# A nanobody against a bacterial TfoX N-terminal domain-containing protein

A helical tyrosine is the landmark of this site on a bacterial TfoX N-terminal domain-containing protein, with loop residues and a pair of acidic side chains nearby.

Target sequence: MAKPEHTPDPEVVAAFDAMIAGVPGVVRKGAQMPYVSVNGNMFASISKANVIGLRLGKVDLAEFLEAFETISFEGVPGHFMKEYAAVPYTLLAQPDTLRAWFARSYAHASALKPKATKR

Starting nanobody: QVQLVESGGGLVQAGGSLRLSCAASGFTNFLAGNAWFRRAPGKEREFVAAIRFLSGTTYYADSVKGRFTISRDHAKNTVSLQMNSLRPEDTAVYYCAASTRLTSPYTSPEDYDYWGQGTRVTVSA

Folding the sequences together gives this model.
């Protein structure tokens, strides 16, 4: 049974790809909700609202939220994801800055306990 | 919460030029695009021009292509509409609009979350 499909906005996907290119070997997965993971731990995604969410450790998260005047990431309607900040569209216009924060996100996720991606 | 304030409207002779500006203030970090719409007397609001912020891609109504140019100054949070070769049928109240959504198409009023009060442009024959 086919459901109506969400297609991520091409401009946001391009920005996401530019962001993740800062860490070699990170591969974007997912069709409707693109994401990246390391050792089974997701650390960045594009929501169906076309917002990039970035997972950060506690100290980095607090710094990010203040520095970019942003909020917790809403992965699906009504669900705000622990450790994730919403990346404002204004930051997508600063790719070097965003890539630096992506590297911090990757470092945090890489230090988490590995998880299997199966059920 | 975003506030939009238009400026630059006025009276101009046919063939002349005007530049409209739209200043955005408030929580602008998630604005994805801006547009100009216009309403002539006795008519519905119609699309004039739009700009998507991420790519800089612009869109124009057929009636204004080649005459109007939309542009954005990211540093000043302003969007401008340069209107050249004005005609009497360009007479309208011009509204600045902004969206937090990356929906397509950008040509419908329903795509926009925030609206300015409008600035009047009158083009005399």

Numbering is sequential along each chain and follows no antibody scheme. All structures and changes in binding here are computed predictions, not measurements.

That tyrosine is target Tyr89, approached by the nanobody's CDR1 and CDR3, while CDR2 faces target Asp9 and Glu11. Each mutant is made from, and compared with, the best nanobody so far, called the parent.

## CDR1 around target Tyr89

Leu31Trp is predicted to weaken binding. The parent's leucine only grazes target Tyr89, and the mutant cannot be placed on the target with confidence. Perhaps the bulky indole disturbs the shape of CDR1.

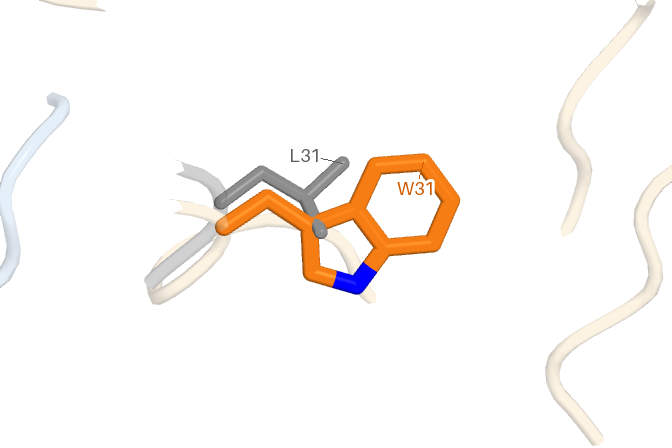
Leu31Trp, with the old side chain gray and the new one orange; target residues, blue in close-ups, are too distant to be drawn here. Dashes in these pictures mark polar contacts in a single prediction; only those that persist from model to model count as bonds in the text.

Ala32Val is expected to reduce affinity. Alanine rests against target Tyr89, whereas valine yields no reliable model of the complex. The likely reading is that a methyl group fits here and a branched side chain crowds the tyrosine.

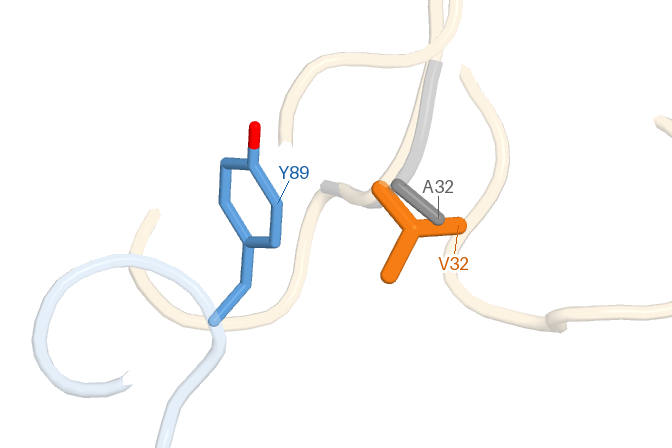
Ala32Val beside target Tyr89.

Phe30Tyr is predicted to weaken binding greatly. Phenylalanine lies against target Ala86, Val87 and Pro88, all nonpolar, and the mutant has no convincing placement. The only addition is a hydroxyl, which may lack room or be buried without a hydrogen-bond partner.

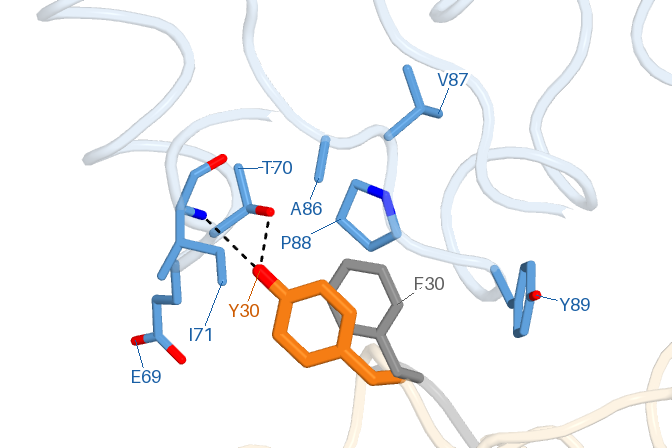
Phe30Tyr among target residues including Ala86, Val87, Pro88 and Tyr89.

## CDR2 and the acidic pair

Arg52Tyr is expected to reduce affinity sharply. Arginine forms salt bridges with target Asp9 and Glu11 and also leans on the glutamate. Tyrosine has no positive charge to offer them, which plausibly explains why no dependable complex emerges.

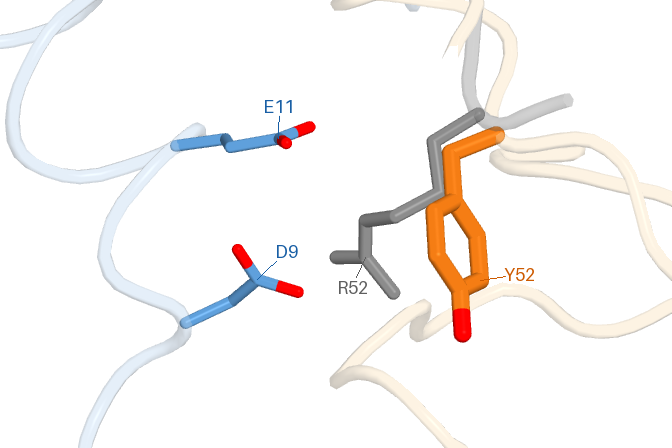
Arg52Tyr with target Asp9 and Glu11.

## CDR1 and CDR3

Together, Leu31Asp and Ser104Arg are predicted to weaken binding substantially. Nanobody Leu31 just brushes target Tyr89, and Ser104 makes no lasting contact, so lost contacts do not explain the mutant's uncertain placement. The new charges might unsettle the loops, but neither mutation can be singled out.

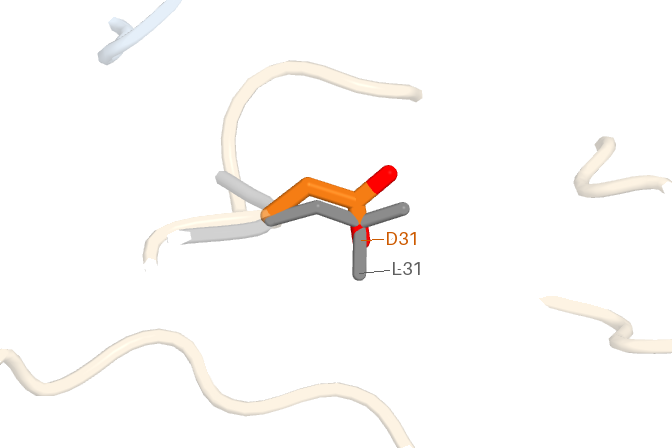
Leu31Asp, with no target residue near enough to be drawn.

The pair Asn29His and Thr100Phe is expected to reduce affinity by a wide margin. Nanobody Asn29 hydrogen-bonds to the backbone of target Phe68, sits against Pro88, and pairs its own backbone with those of Tyr89 and Thr90. Nanobody Thr100 hardly reaches the target's tyrosine. The mutant has no trustworthy bound arrangement; disruption of the asparagine's network is a reasonable suspect, though the added phenyl ring could contribute.

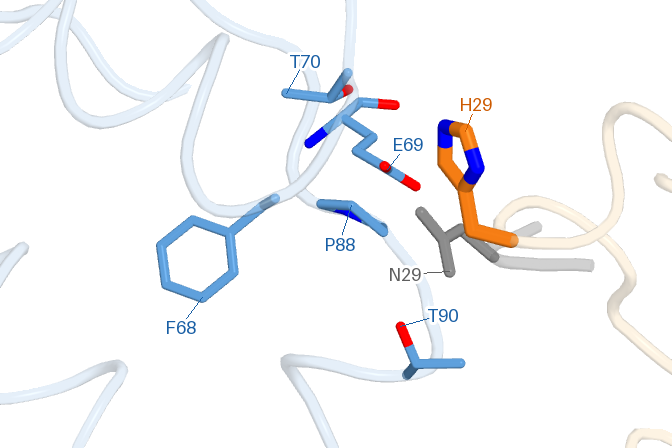
Asn29His with target Phe68, Glu69, Thr70, Pro88 and Thr90.

Combining Asn29Trp with Leu102Pro is predicted to weaken binding severely. Besides the asparagine, this replaces a leucine that touches target Asp9, Asn50 and Tyr89, and the complex can no longer be modelled reliably. Tryptophan is a poor mimic of a small amide and proline restricts the backbone, so either could be responsible. The starting nanobody remains the parent.

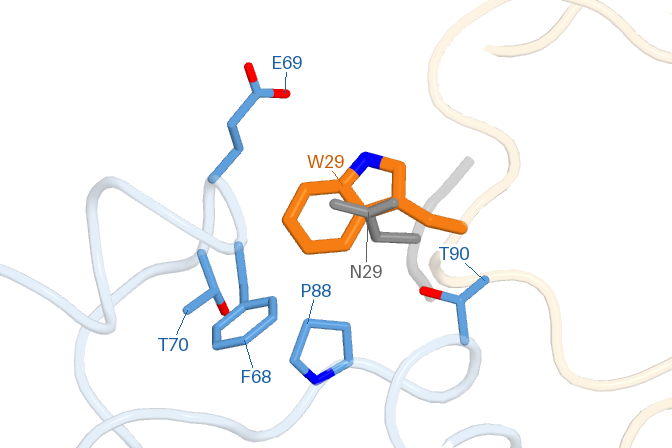
Asn29Trp with target Phe68, Glu69, Thr70, Pro88 and Thr90.

Leu102Tyr is expected to enhance affinity, and this mutant becomes the parent. Tyrosine keeps the leucine's contacts with target Asp9 and Tyr89 and meets Val12 in place of Asn50. Elsewhere, nanobody Phe30 gains contact with target Tyr89, while framework His74 loses its contact with target Thr90. A broad ring with a polar tip probably suits this partly greasy, partly polar surface.

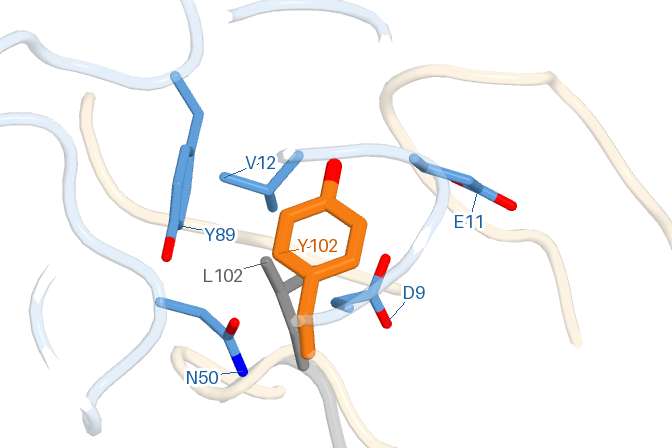
Leu102Tyr with target Asp9, Glu11, Val12, Asn50 and Tyr89.

Thr103Gln leaves predicted affinity about the same, so the parent stays. Threonine and glutamine both merely skim target Asp9, which suggests that exchanging these neutral polar groups at the rim matters little.

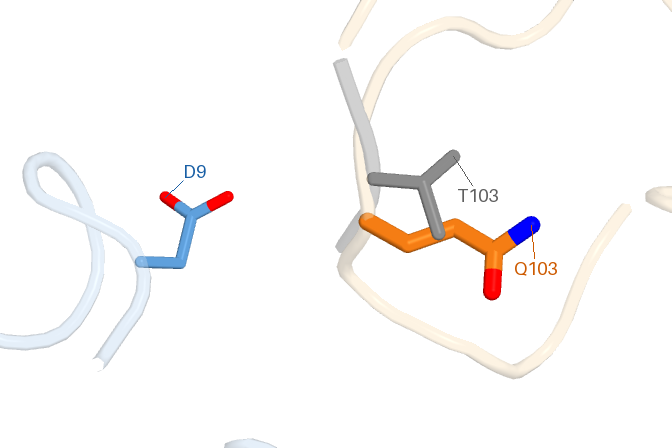
Thr103Gln beside target Asp9.

Leu31Ile is predicted to strengthen binding and is carried forward. Isoleucine makes the same glancing contact with target Tyr89 as leucine, so the contacts offer no explanation. Branching closer to the backbone may help hold CDR1 in shape, without the bulk of tryptophan or the charge of aspartate.

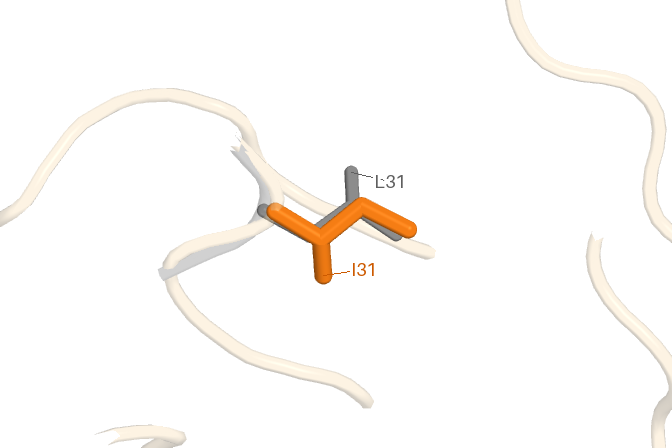
Leu31Ile, with no target residue within drawing range.

With Asn34Asp, expected affinity is essentially unchanged, and the mutation is not kept. Neither side chain engages the target consistently, so the added charge presumably has little to act on.

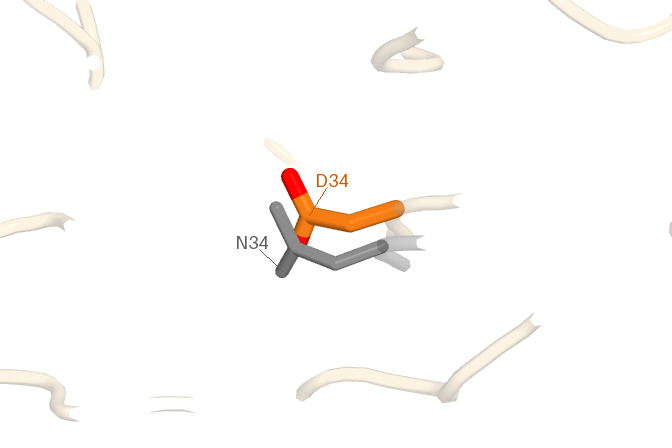
Asn34Asp, with no target residue close enough to show.

## Around the target's Tyr89 helix and Asp9

Phe53Asn is expected to reduce affinity greatly. In the current parent, this CDR2 phenylalanine covers target Tyr89, Thr90 and Ala93, whereas asparagine maintains no contact. The small polar amide apparently cannot replace a ring lying on the helix.

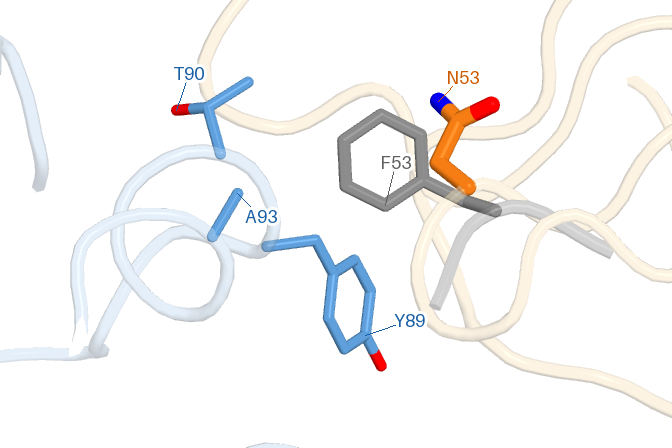
Phe53Asn with target Tyr89, Thr90 and Ala93.

Together, Gly33Ala and Thr103Gln are predicted to strengthen binding, and both join the parent. Nanobody position 33 has no persistent contact before or after, Gln103 gains only a faint touch on target Asp9, and nanobody Leu54 loses a contact with target Val12. These changes do not explain the gain. Alanine may stiffen CDR1, and Thr103Gln alone makes little difference in an earlier parent, but Gly33Ala is not tested by itself, so the credit belongs to the pair.

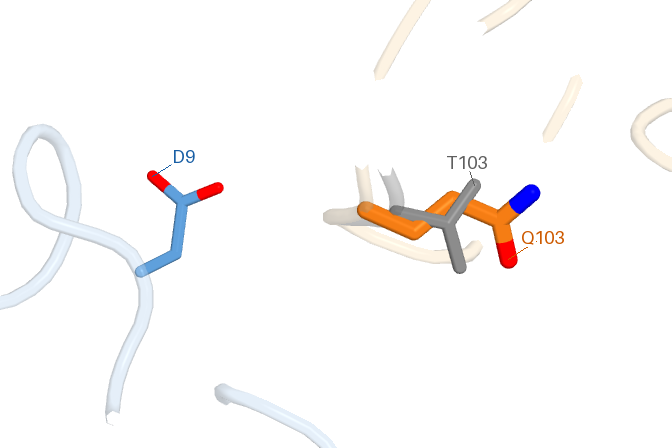
Thr103Gln in the double mutant, beside target Asp9.

Asn29Gln is predicted to weaken binding drastically. The parent's asparagine bonds to the backbones of target Phe68, Tyr89 and Thr90, while the mutant has no credible placement. Glutamine keeps the amide and adds only a methylene, which suggests that this network depends on exact reach.

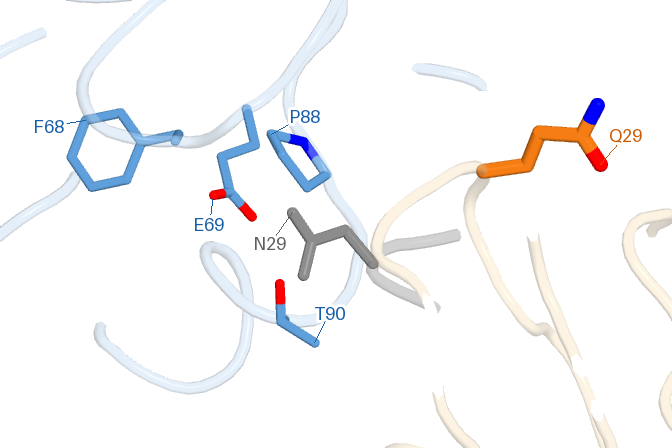
Asn29Gln laid onto the parent's pose, with target Phe68, Glu69, Pro88 and Thr90.

Asn29Gly with Phe53Lys is expected to reduce affinity steeply. Glycine lacks the amide that reaches target Phe68, and lysine puts a flexible, charged chain where a ring covers target Tyr89, Thr90 and Ala93. No reliable complex results, and the two effects cannot be separated.

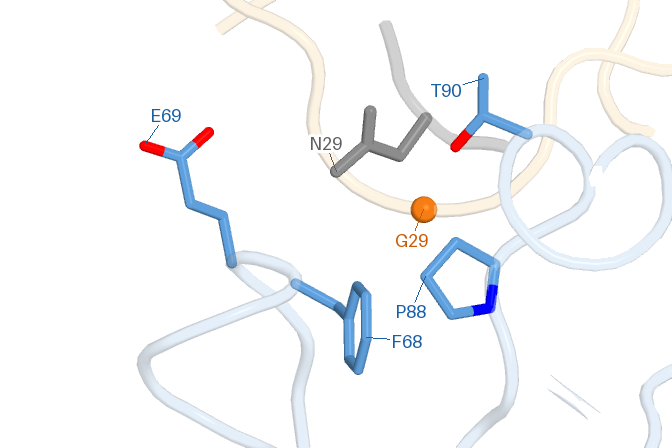
Asn29Gly laid onto the parent's pose, with target Phe68, Glu69, Pro88 and Thr90.

## The whole interface

The best design carries Leu31Ile, Gly33Ala, Leu102Tyr and Thr103Gln. It is predicted to bind far more strongly than the starting nanobody, with moderate confidence in the modelled interface.

Final nanobody: QVQLVESGGGLVQAGGSLRLSCAASGFTNFIAANAWFRRAPGKEREFVAAIRFLSGTTYYADSVKGRFTISRDHAKNTVSLQMNSLRPEDTAVYYCAASTRYQSPYTSPEDYDYWGQGTRVTVSA

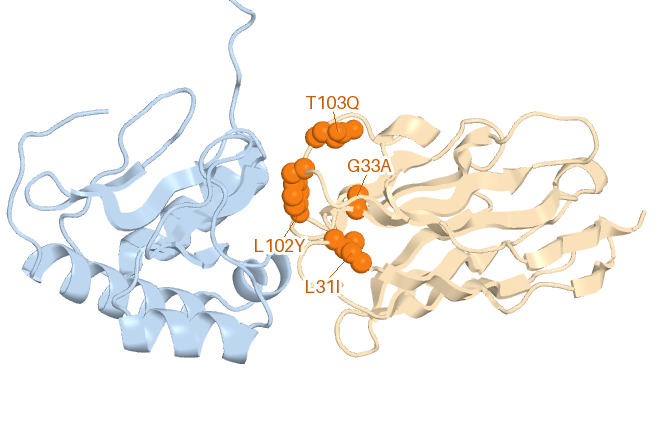
The final complex, with the target pale blue, the nanobody pale orange and the side chains that differ from the start as orange spheres.

The predictions favor a binder that surrounds target Tyr89 with aromatic rings. Nanobody Phe30 also covers the target's nonpolar stretch from Ala86 to Pro88, nanobody Phe53 lies on the helix, and nanobody Tyr102 extends to target Asp9, Glu11, Val12 and Asn50, with a backbone hydrogen bond to the last.

For polar contacts, they favor the short amide of Asn29 against the target backbone and the positive charge of Arg52 at the acidic pair. Nanobody Leu54 packs against target Glu11 and Leu92, and nanobody Ser55 hydrogen-bonds to that glutamate. Within CDR1, the preference is for isoleucine at 31, a small residue at 32, and alanine at 33 when paired with Gln103 in CDR3.

The changes to avoid, on these predictions, are a longer side chain at 29, a hydroxyl on the ring at 30, extra bulk at 31 or 32, and the loss of either the charge at 52 or the ring at 53.